Biochemist: An aspartate sits on a helix of the target, SepF from Lentzea flaviverrucosa, facing a 94-residue minibinder.

Target: MRLDDTAKFQPTAYRDLRSLGETYRDGQPVLLDLTDTSDADAKRFVDVSAGLVFHARGSMDKVSSRVFILTPPLKNPKQRDLG

Starting binder: SRRKLKKAYRYAKRVLKRVKKGEEVEEDIERLIRMLKGILSEVLIRIIIRHYRVALAMRGEKAKQKILANLVSFILFVLRMRGVGEEDEEEENN

Predicted starting complex, target first:
Amino acid sequence: MRLDDTAKFQPTAYRDLRSLGETYRDGQPVLLDLTDTSDADAKRFVDVSAGLVFHARGSMDKVSSRVFILTPPLKNPKQRDLG
Amino acid sequence: SRRKLKKAYRYAKRVLKRVKKGEEVEEDIERLIRMLKGILSEVLIRIIIRHYRVALAMRGEKAKQKILANLVSFILFVLRMRGVGEEDEEEENN
């Protein structure tokens, strides 16, 4: 289940996005929860997250106004059989 | 503001249509970037500009247009994530 493997992040500071990026690059989907985040910070966190998935060639989906799922790109090497 | 967000979104849609037709869109994308500077974070603006410059450095026109189309599609994606349609509905209730 993709949701069962998803790492939930509720960032409170810019540095928390570094941990999110590391988790995402390791191939883990991320749930970005900004429901308690200020408007100014939420905009910045959305922009940084969009840049992250763009650079990695992954995807980002908006689940609600303040909740997003970041999906990593398909890992290529020896696991083609998984799909 | 939401008005600026909607304006940038509509403009980006027109630019995407033109680049997919093979039209030259450099001036259009530069105008779009100027519109976005008041909307998107500076970190993201720098990423957009970097990818734009990569496209301009391509030797093949088809390769350039492909990168430019992808860049404009990304801009549209970002604007949707920023809620180009959703914020209007929420503000009406507030």
């Amino acid at each position: 289940m993709r949701l069962d493997d998803t790492a939930k992040f509720q960032p409170t500071a810019y540095r928390d996005l570094r941990s999110l990026g590391e988790t995402y690059r390791d191939g883990q989907p991320v749930l970005l929860d900004l429901t308690d985040t200020s408007d100014a910070d939420a905009k910045r966190f959305v922009d940084v997250s969009a840049g992250l998935v763009f650079h990695a060639r992954g995807s980002m989906d908006k689940v609600s106004s303040r909740v997003f799922i970041l999906t990593p790109p398909l890992k290529n090497p020896k696991q083609r059989d998984l799909g | 503001s939401r008005r600026k967000l909607k304006k940038a979104y509509r403009y980006a849609k027109r630019v995407l249509k033109r680049v997919k037709k093979g039209e030259e869109v450099e001036e259009d994308i530069e105008r779009l970037i100027r519109m976005l500077k008041g909307i998107l974070s500076e970190v993201l603006i720098r990423i957009i500009i970097r990818h734009y410059r990569v496209a301009l450095a391509m030797r093949g026109e088809k390769a350039k247009q492909k990168i430019l189309a992808n860049l404009v599609s990304f801009i549209l994606f970002v604007l949707r994530m920023r809620g180009v349609g959703e914020e209007d509905e929420e503000e009406e209730n507030n």

Structural biologist: That is the target's Asp47, on the same helical stretch as Ala50 and Phe54. All structures and binding outcomes here are computer predictions, not measurements.

Biochemist: The first candidate has binder mutations His51Trp and Arg82Gln. His51 rests on the target's Phe54; Arg82 lies against its Lys43 and Val46 and salt-bridges Asp47. How does this look for binding?

Structural biologist: Poor; predicted binding deteriorates, and no reliable pose emerges. Glutamine cannot form that salt bridge, though tryptophan's bulk may also matter.

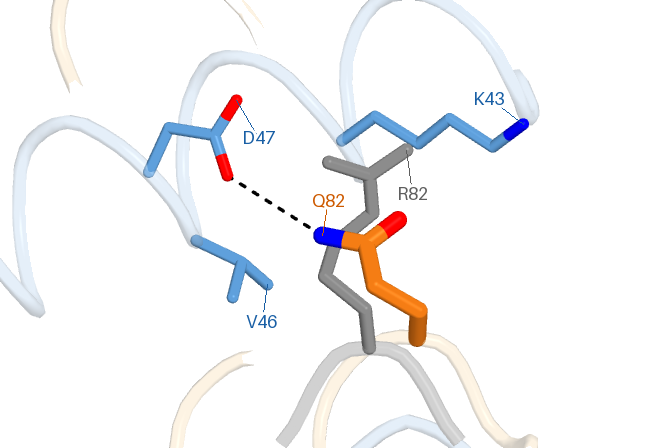
Arg82Gln beside the target's Lys43, Val46 and Asp47, with the old side chain gray, the new orange and target residues blue. Throughout, dashed lines are the polar contacts of just the one model drawn; a bond that most other predictions lack is treated as absent in the text.

Biochemist: Are Phe74Val, Met81Arg and Glu86Asp neutral together? On the target, Phe74 covers Ala50 and Phe54, Met81 nestles among Met60, Lys62 and Phe68, and Glu86 pairs with Lys62.

Structural biologist: No, they are predicted to be detrimental, leaving the placement uncertain. Two side chains shorten, and arginine brings positive charge near the target's Lys62; any could contribute.

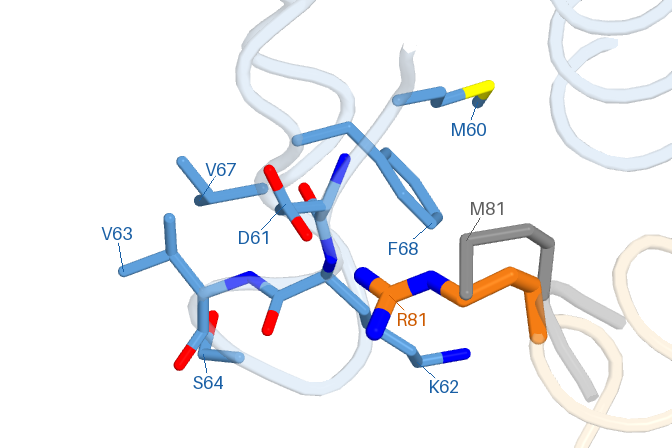
Met81Arg overlaid near the target's Met60, Lys62 and Phe68.

Biochemist: Ser41 hydrogen-bonds to the target's Asp47 through both side chain and backbone; Met81 also has a backbone bond, to Lys62. Would one anticipate weaker predicted binding from Ser41Gln with Met81Phe?

Structural biologist: Yes, weaker binding is predicted, without a dependable pose. Glutamine may crowd a close approach, or a rigid ring may fit worse than flexible methionine.

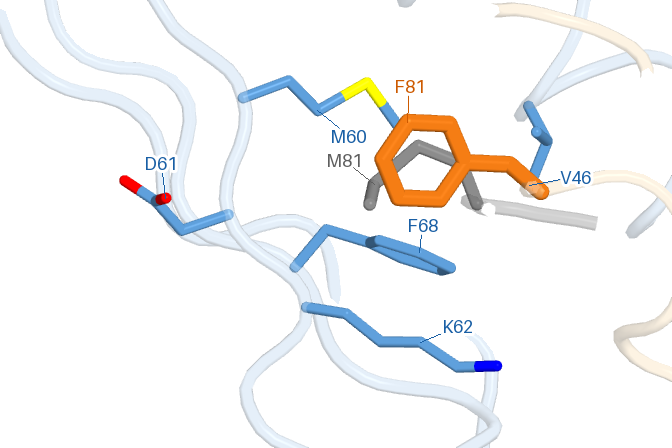
Met81Phe with the target's Met60, Lys62 and Phe68.

Biochemist: Leu40, in a loop, only grazes the target's Asp47, Arg82's partner. Is the binder worse after Leu40Ile and Arg82Asn?

Structural biologist: Yes, it is predicted to bind worse, and its position is unclear. Short, uncharged asparagine probably cannot replace arginine.

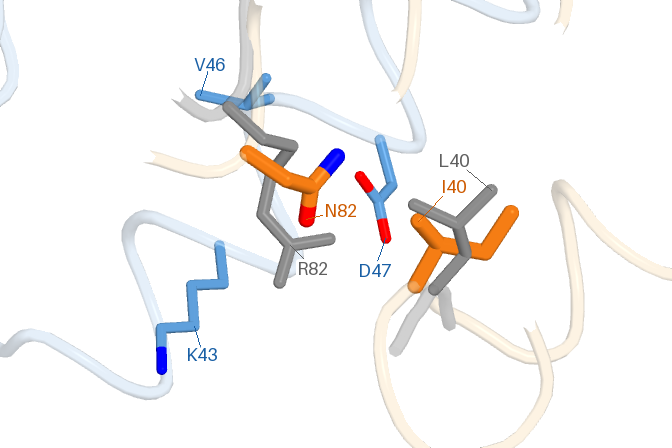
Arg82Asn and Leu40Ile overlaid near the target's Lys43, Val46 and Asp47.

Biochemist: At those same positions facing Asp47, is predicted binding preserved, improved or reduced by Leu40Glu with Arg82Lys?

Structural biologist: Reduced, in the prediction, with no trustworthy arrangement. Lysine keeps the charge but lacks arginine's forked hydrogen-bonding tip, while glutamate could repel the target's aspartate. The starting design remains the incumbent.

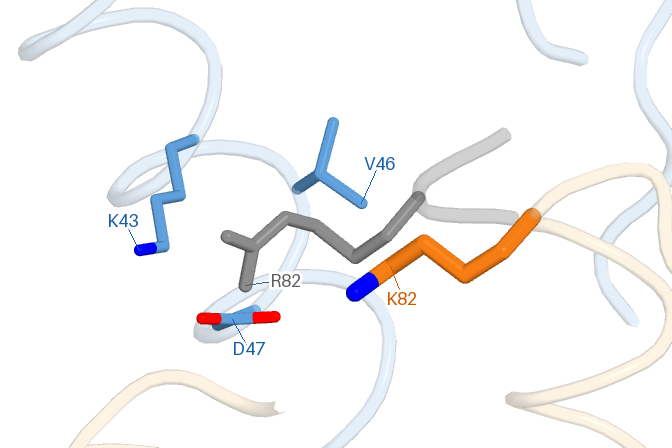
Arg82Lys beside the target's Lys43, Val46 and Asp47.

Biochemist: Gly38 has no consistent target contact, and Ser41 bonds to the target's Asp47. Do Gly38Glu and Ser41Ala loosen the modelled hold?

Structural biologist: No, the predicted hold becomes firmer, and both carry forward. Ala41 keeps the backbone bond and stays against Asp47. Binder Leu40 now presses on that aspartate, and binder Ile47 on the target's Gly51. Glu38 makes no steady contact but may stabilize its helix, so the credit is unresolved.

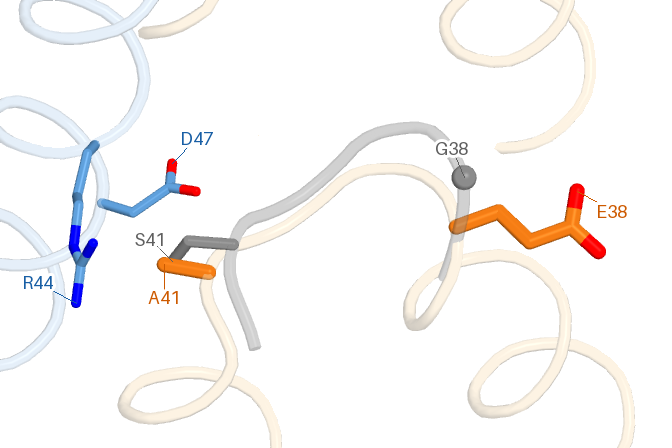
Ser41Ala and Gly38Glu with the target's Arg44 and Asp47.

Biochemist: Val78 brushes the target's Asp47 and Ala50, and Arg80 its Lys62. How do Val78Asp and Arg80Glu look against this incumbent?

Structural biologist: Very poor; predicted binding deteriorates sharply, and no clear pose remains. An acid between the target's aspartate and alanine plausibly suffers both repulsion and burial.

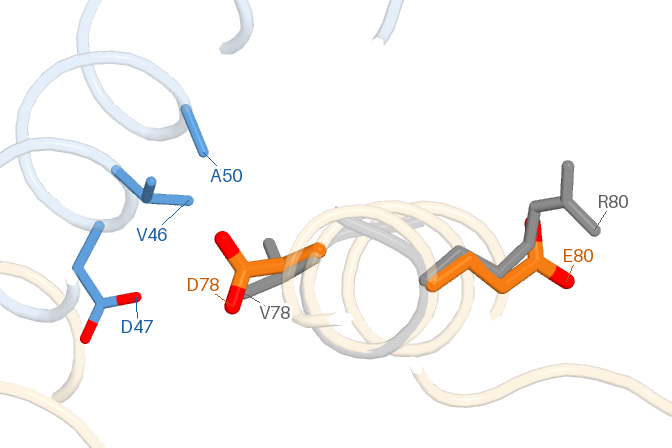
Val78Asp and Arg80Glu overlaid near the target's Val46, Asp47 and Ala50.

Biochemist: Is Leu40Phe with Phe74Leu neutral? Leu40 leans on the target's Asp47, Phe74 on its Ala50 and Phe54.

Structural biologist: No, it is predicted to be highly detrimental, with the docking unresolved. Leucine at 74 is still hydrophobic, but may cover that patch less well than a flat ring.

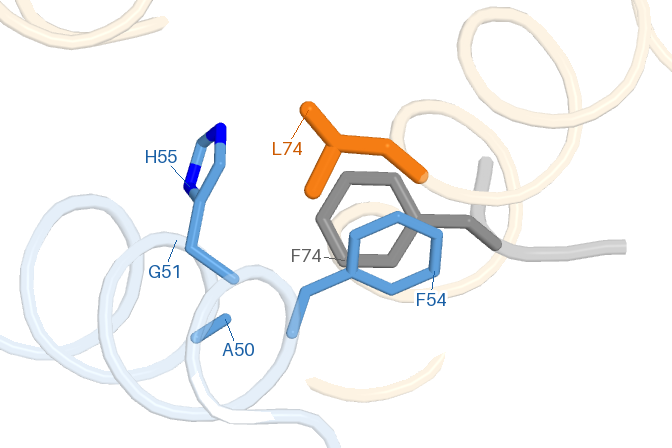
Phe74Leu with the target's Ala50, Gly51, Phe54 and His55.

Biochemist: Binder Val43 skims the target's Tyr14 and Val48; Met58 has no regular contact. Would one expect Val43Glu with Met58Gln to bind less well?

Structural biologist: No, one would expect better binding, and this becomes the incumbent. Glu43 lies against the target's Tyr14, hydrogen-bonds to it and salt-bridges Arg44. Gln58 still lacks steady contact, so the glutamate is the likelier cause.

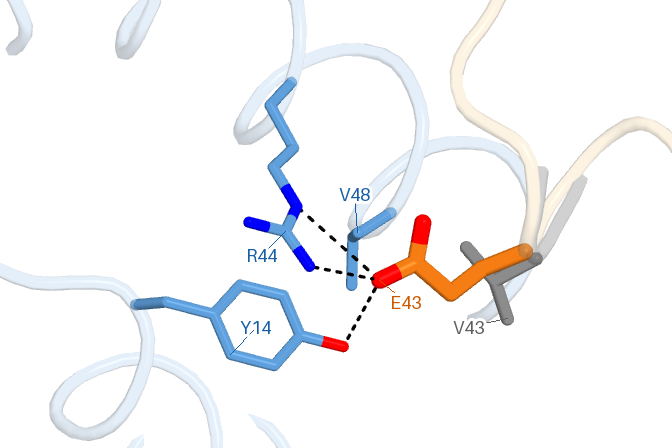
Val43Glu with the target's Tyr14, Arg44 and Val48.

Biochemist: Binder Leu44 sits against the target's Asp47, and Phe77 now against Met60. Is the binder worse after Leu44Lys and Phe77Tyr?

Structural biologist: Yes, far worse by prediction, and it docks differently. Lys44 just reaches the target's Val63, and Tyr77 meets Val67. Added polarity may disrupt the original packing, even with an acid available to the lysine.

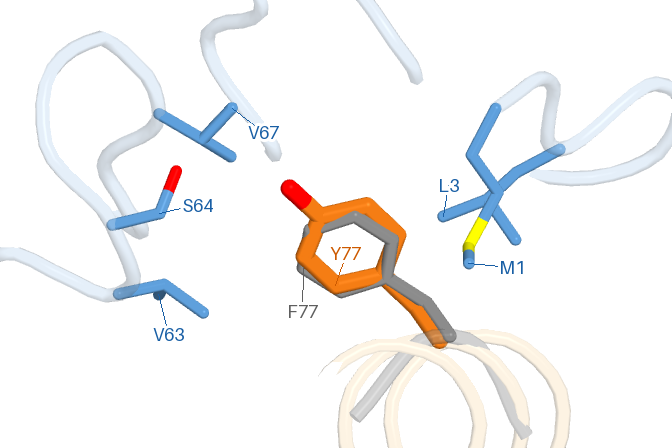
Phe77Tyr near the target's Val63, Ser64 and Val67, with the designs superposed.

Biochemist: Phe77Trp and Arg82Tyr replace the contacts with the target's Met60 and Asp47. Is computed binding preserved, improved or reduced?

Structural biologist: Greatly reduced in the model, which finds no convincing pose. Tyrosine forfeits the salt bridge, and tryptophan may be too large.

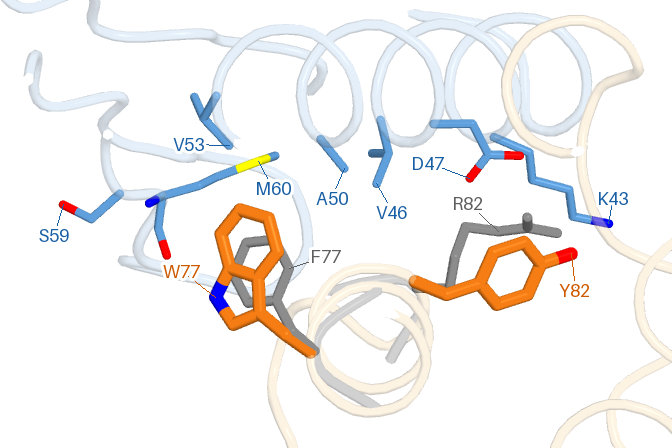
Arg82Tyr and Phe77Trp overlaid near the target's Val46, Asp47 and Met60.

Biochemist: Do Leu40Ile, Ile47Lys and Phe74His weaken the modelled hold? Leu40 touches the target's Asp47, Ile47 its Gly51 and Phe54, and Phe74 its Ala50 and Phe54.

Structural biologist: Yes, the predicted hold is much reduced, with no settled placement. Lysine and histidine bring polar groups to a nonpolar patch, which probably suits neither.

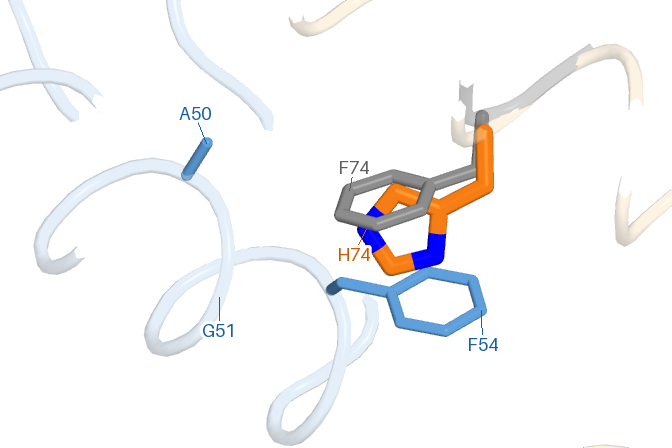
Phe74His overlaid near the target's Ala50, Gly51 and Phe54.

Biochemist: Glu43 pairs with the target's Arg44, and Glu86 with its Lys62. How do Glu43Lys and Glu86Arg look?

Structural biologist: Very poor; computed binding falls steeply, and the pose is uncertain. Both reversals presumably turn attraction into repulsion, though their shares cannot be separated.

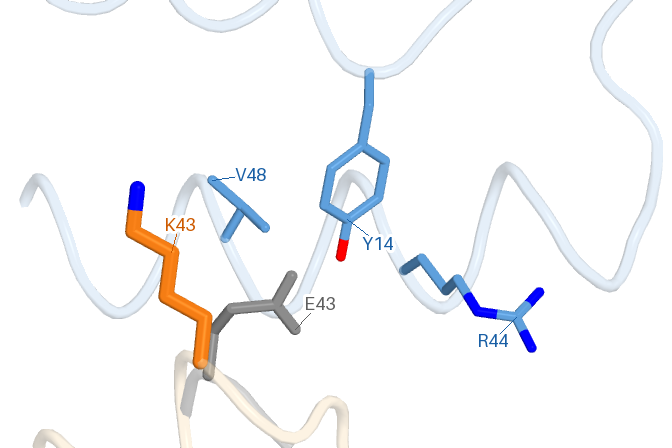
Glu43Lys with the target's Tyr14, Arg44 and Val48.

Biochemist: Ile39 lightly touches the target's Asp47, while Phe77 rests on its Met60. Is Ile39Ala with Phe77Tyr neutral?

Structural biologist: No, it is predicted to be strongly detrimental. Yet Ala39 keeps the light touch, and Tyr77 stays on Met60, adding a hydrogen bond to its backbone. The contacts do not explain this loss.

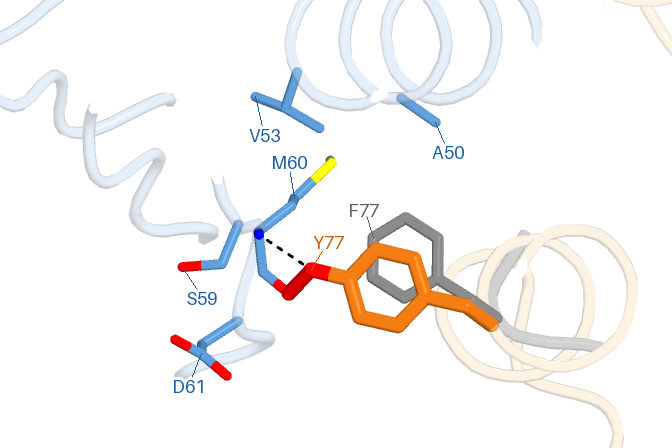
Phe77Tyr with the target's Ala50, Val53 and Met60.

Biochemist: Binder Ile47 and Phe74 both lie against the target's Phe54. Is weaker binding expected from Ile47Leu with Phe74Gln?

Structural biologist: Yes, much weaker binding is predicted, with no credible pose. Losing the aromatic ring seems the larger disturbance, although leucine's different branching could matter.

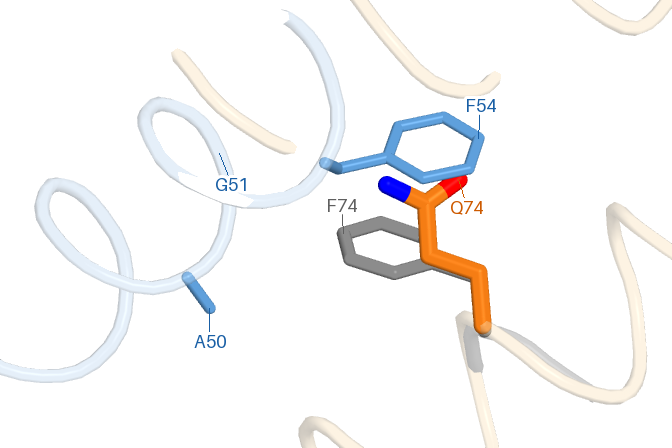
Phe74Gln overlaid near the target's Ala50, Gly51 and Phe54.

Biochemist: Is the binder worse after Leu40Phe, His51Tyr and Ile67Arg? Leu40 meets the target's Asp47, His51 its Phe54, and Ile67 nothing consistently.

Structural biologist: No, it is predicted to bind better, and all three join the incumbent. Tyr51 stays on Phe54 and hydrogen-bonds to the target's His55, which may help. Phe40 remains on Asp47, and Arg67 has no steady partner. Binder Val78 gains the target's Ala50, while binder Ile47 leaves Phe54. Since Phe40 is tolerated here, Phe74Leu looks the likelier cause of the earlier loss.

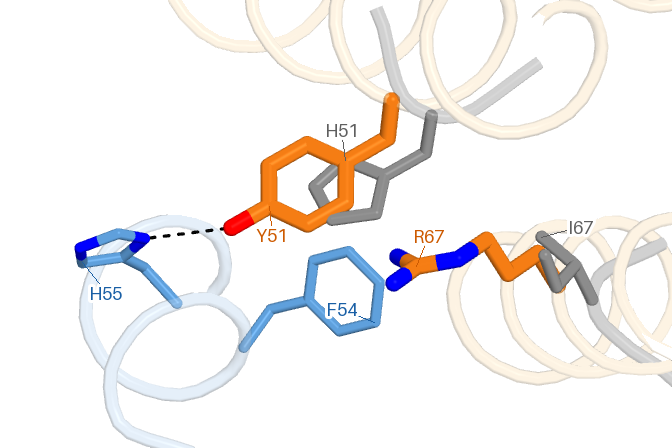
His51Tyr and Ile67Arg with the target's Phe54 and His55.

Biochemist: Binder Val54 has no stable target contact, and Phe77 lies on the target's Met60. Following Val54Pro and Phe77Met, is predicted binding preserved, improved or reduced?

Structural biologist: Improved, as modelled, so both are kept. Neither new residue contacts the target steadily, and Tyr51 loses its bond to His55. The contacts leave the gain unexplained.

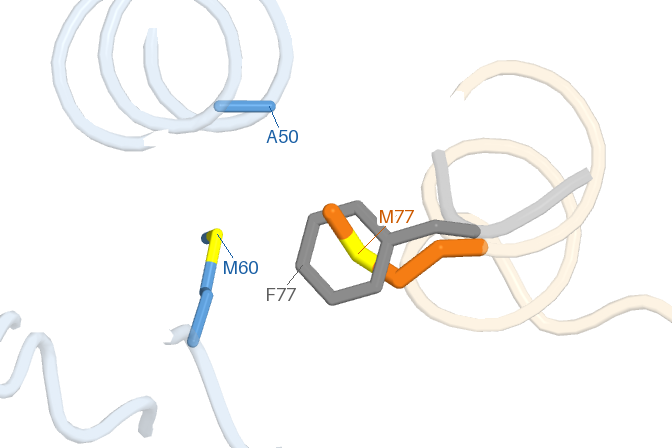
Phe77Met with the target's Ala50 and Met60.

Biochemist: Which design is best overall?

Structural biologist: This one, with a confidently modelled interface and far better predicted binding than the start. It carries Gly38Glu, Leu40Phe, Ser41Ala, Val43Glu, His51Tyr, Val54Pro, Met58Gln, Ile67Arg and Phe77Met.

Final binder: SRRKLKKAYRYAKRVLKRVKKGEEVEEDIERLIRMLKEIFAEELIRIIIRYYRPALAQRGEKAKQKRLANLVSFILMVLRMRGVGEEDEEEENN

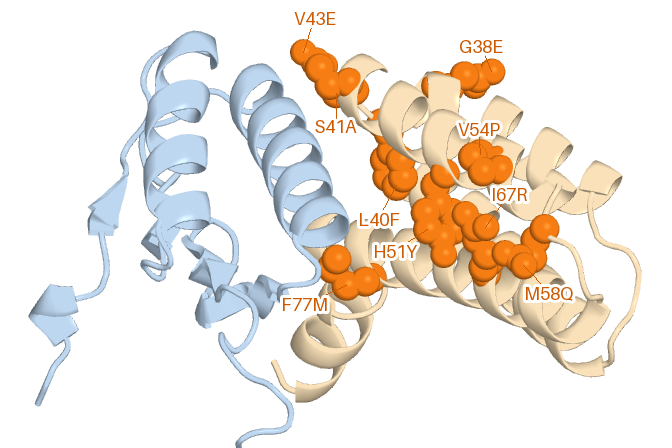
The final complex, with the target pale blue, the binder pale orange and side chains differing from the start as orange spheres.

Biochemist: What does this target want from a binder?

Structural biologist: Mutations always come in groups here, so individual preferences are inferences. Around the target's Asp47, the predictions favor a salt bridge from Arg82, a backbone hydrogen bond from small Ala41, and packing from Phe40 and Leu44. Over its Ala50, Gly51 and Phe54, they favor hydrophobic and aromatic cover from binder Ile47, Tyr51, Phe74 and Val78. Flexible Met81 suits the target's strands at Met60, Lys62 and Phe68. Acids suit the flanks, with Glu43 meeting the target's Tyr14 and Arg44, and Glu86 its Lys62.

The predictions disfavor candidates that replace Phe74, Met81 or Arg82, reverse those acids, put charge at binder positions 44, 47 or 78, or place tyrosine or tryptophan at 77. An extra hydrogen bond alone is no assurance of better predicted binding.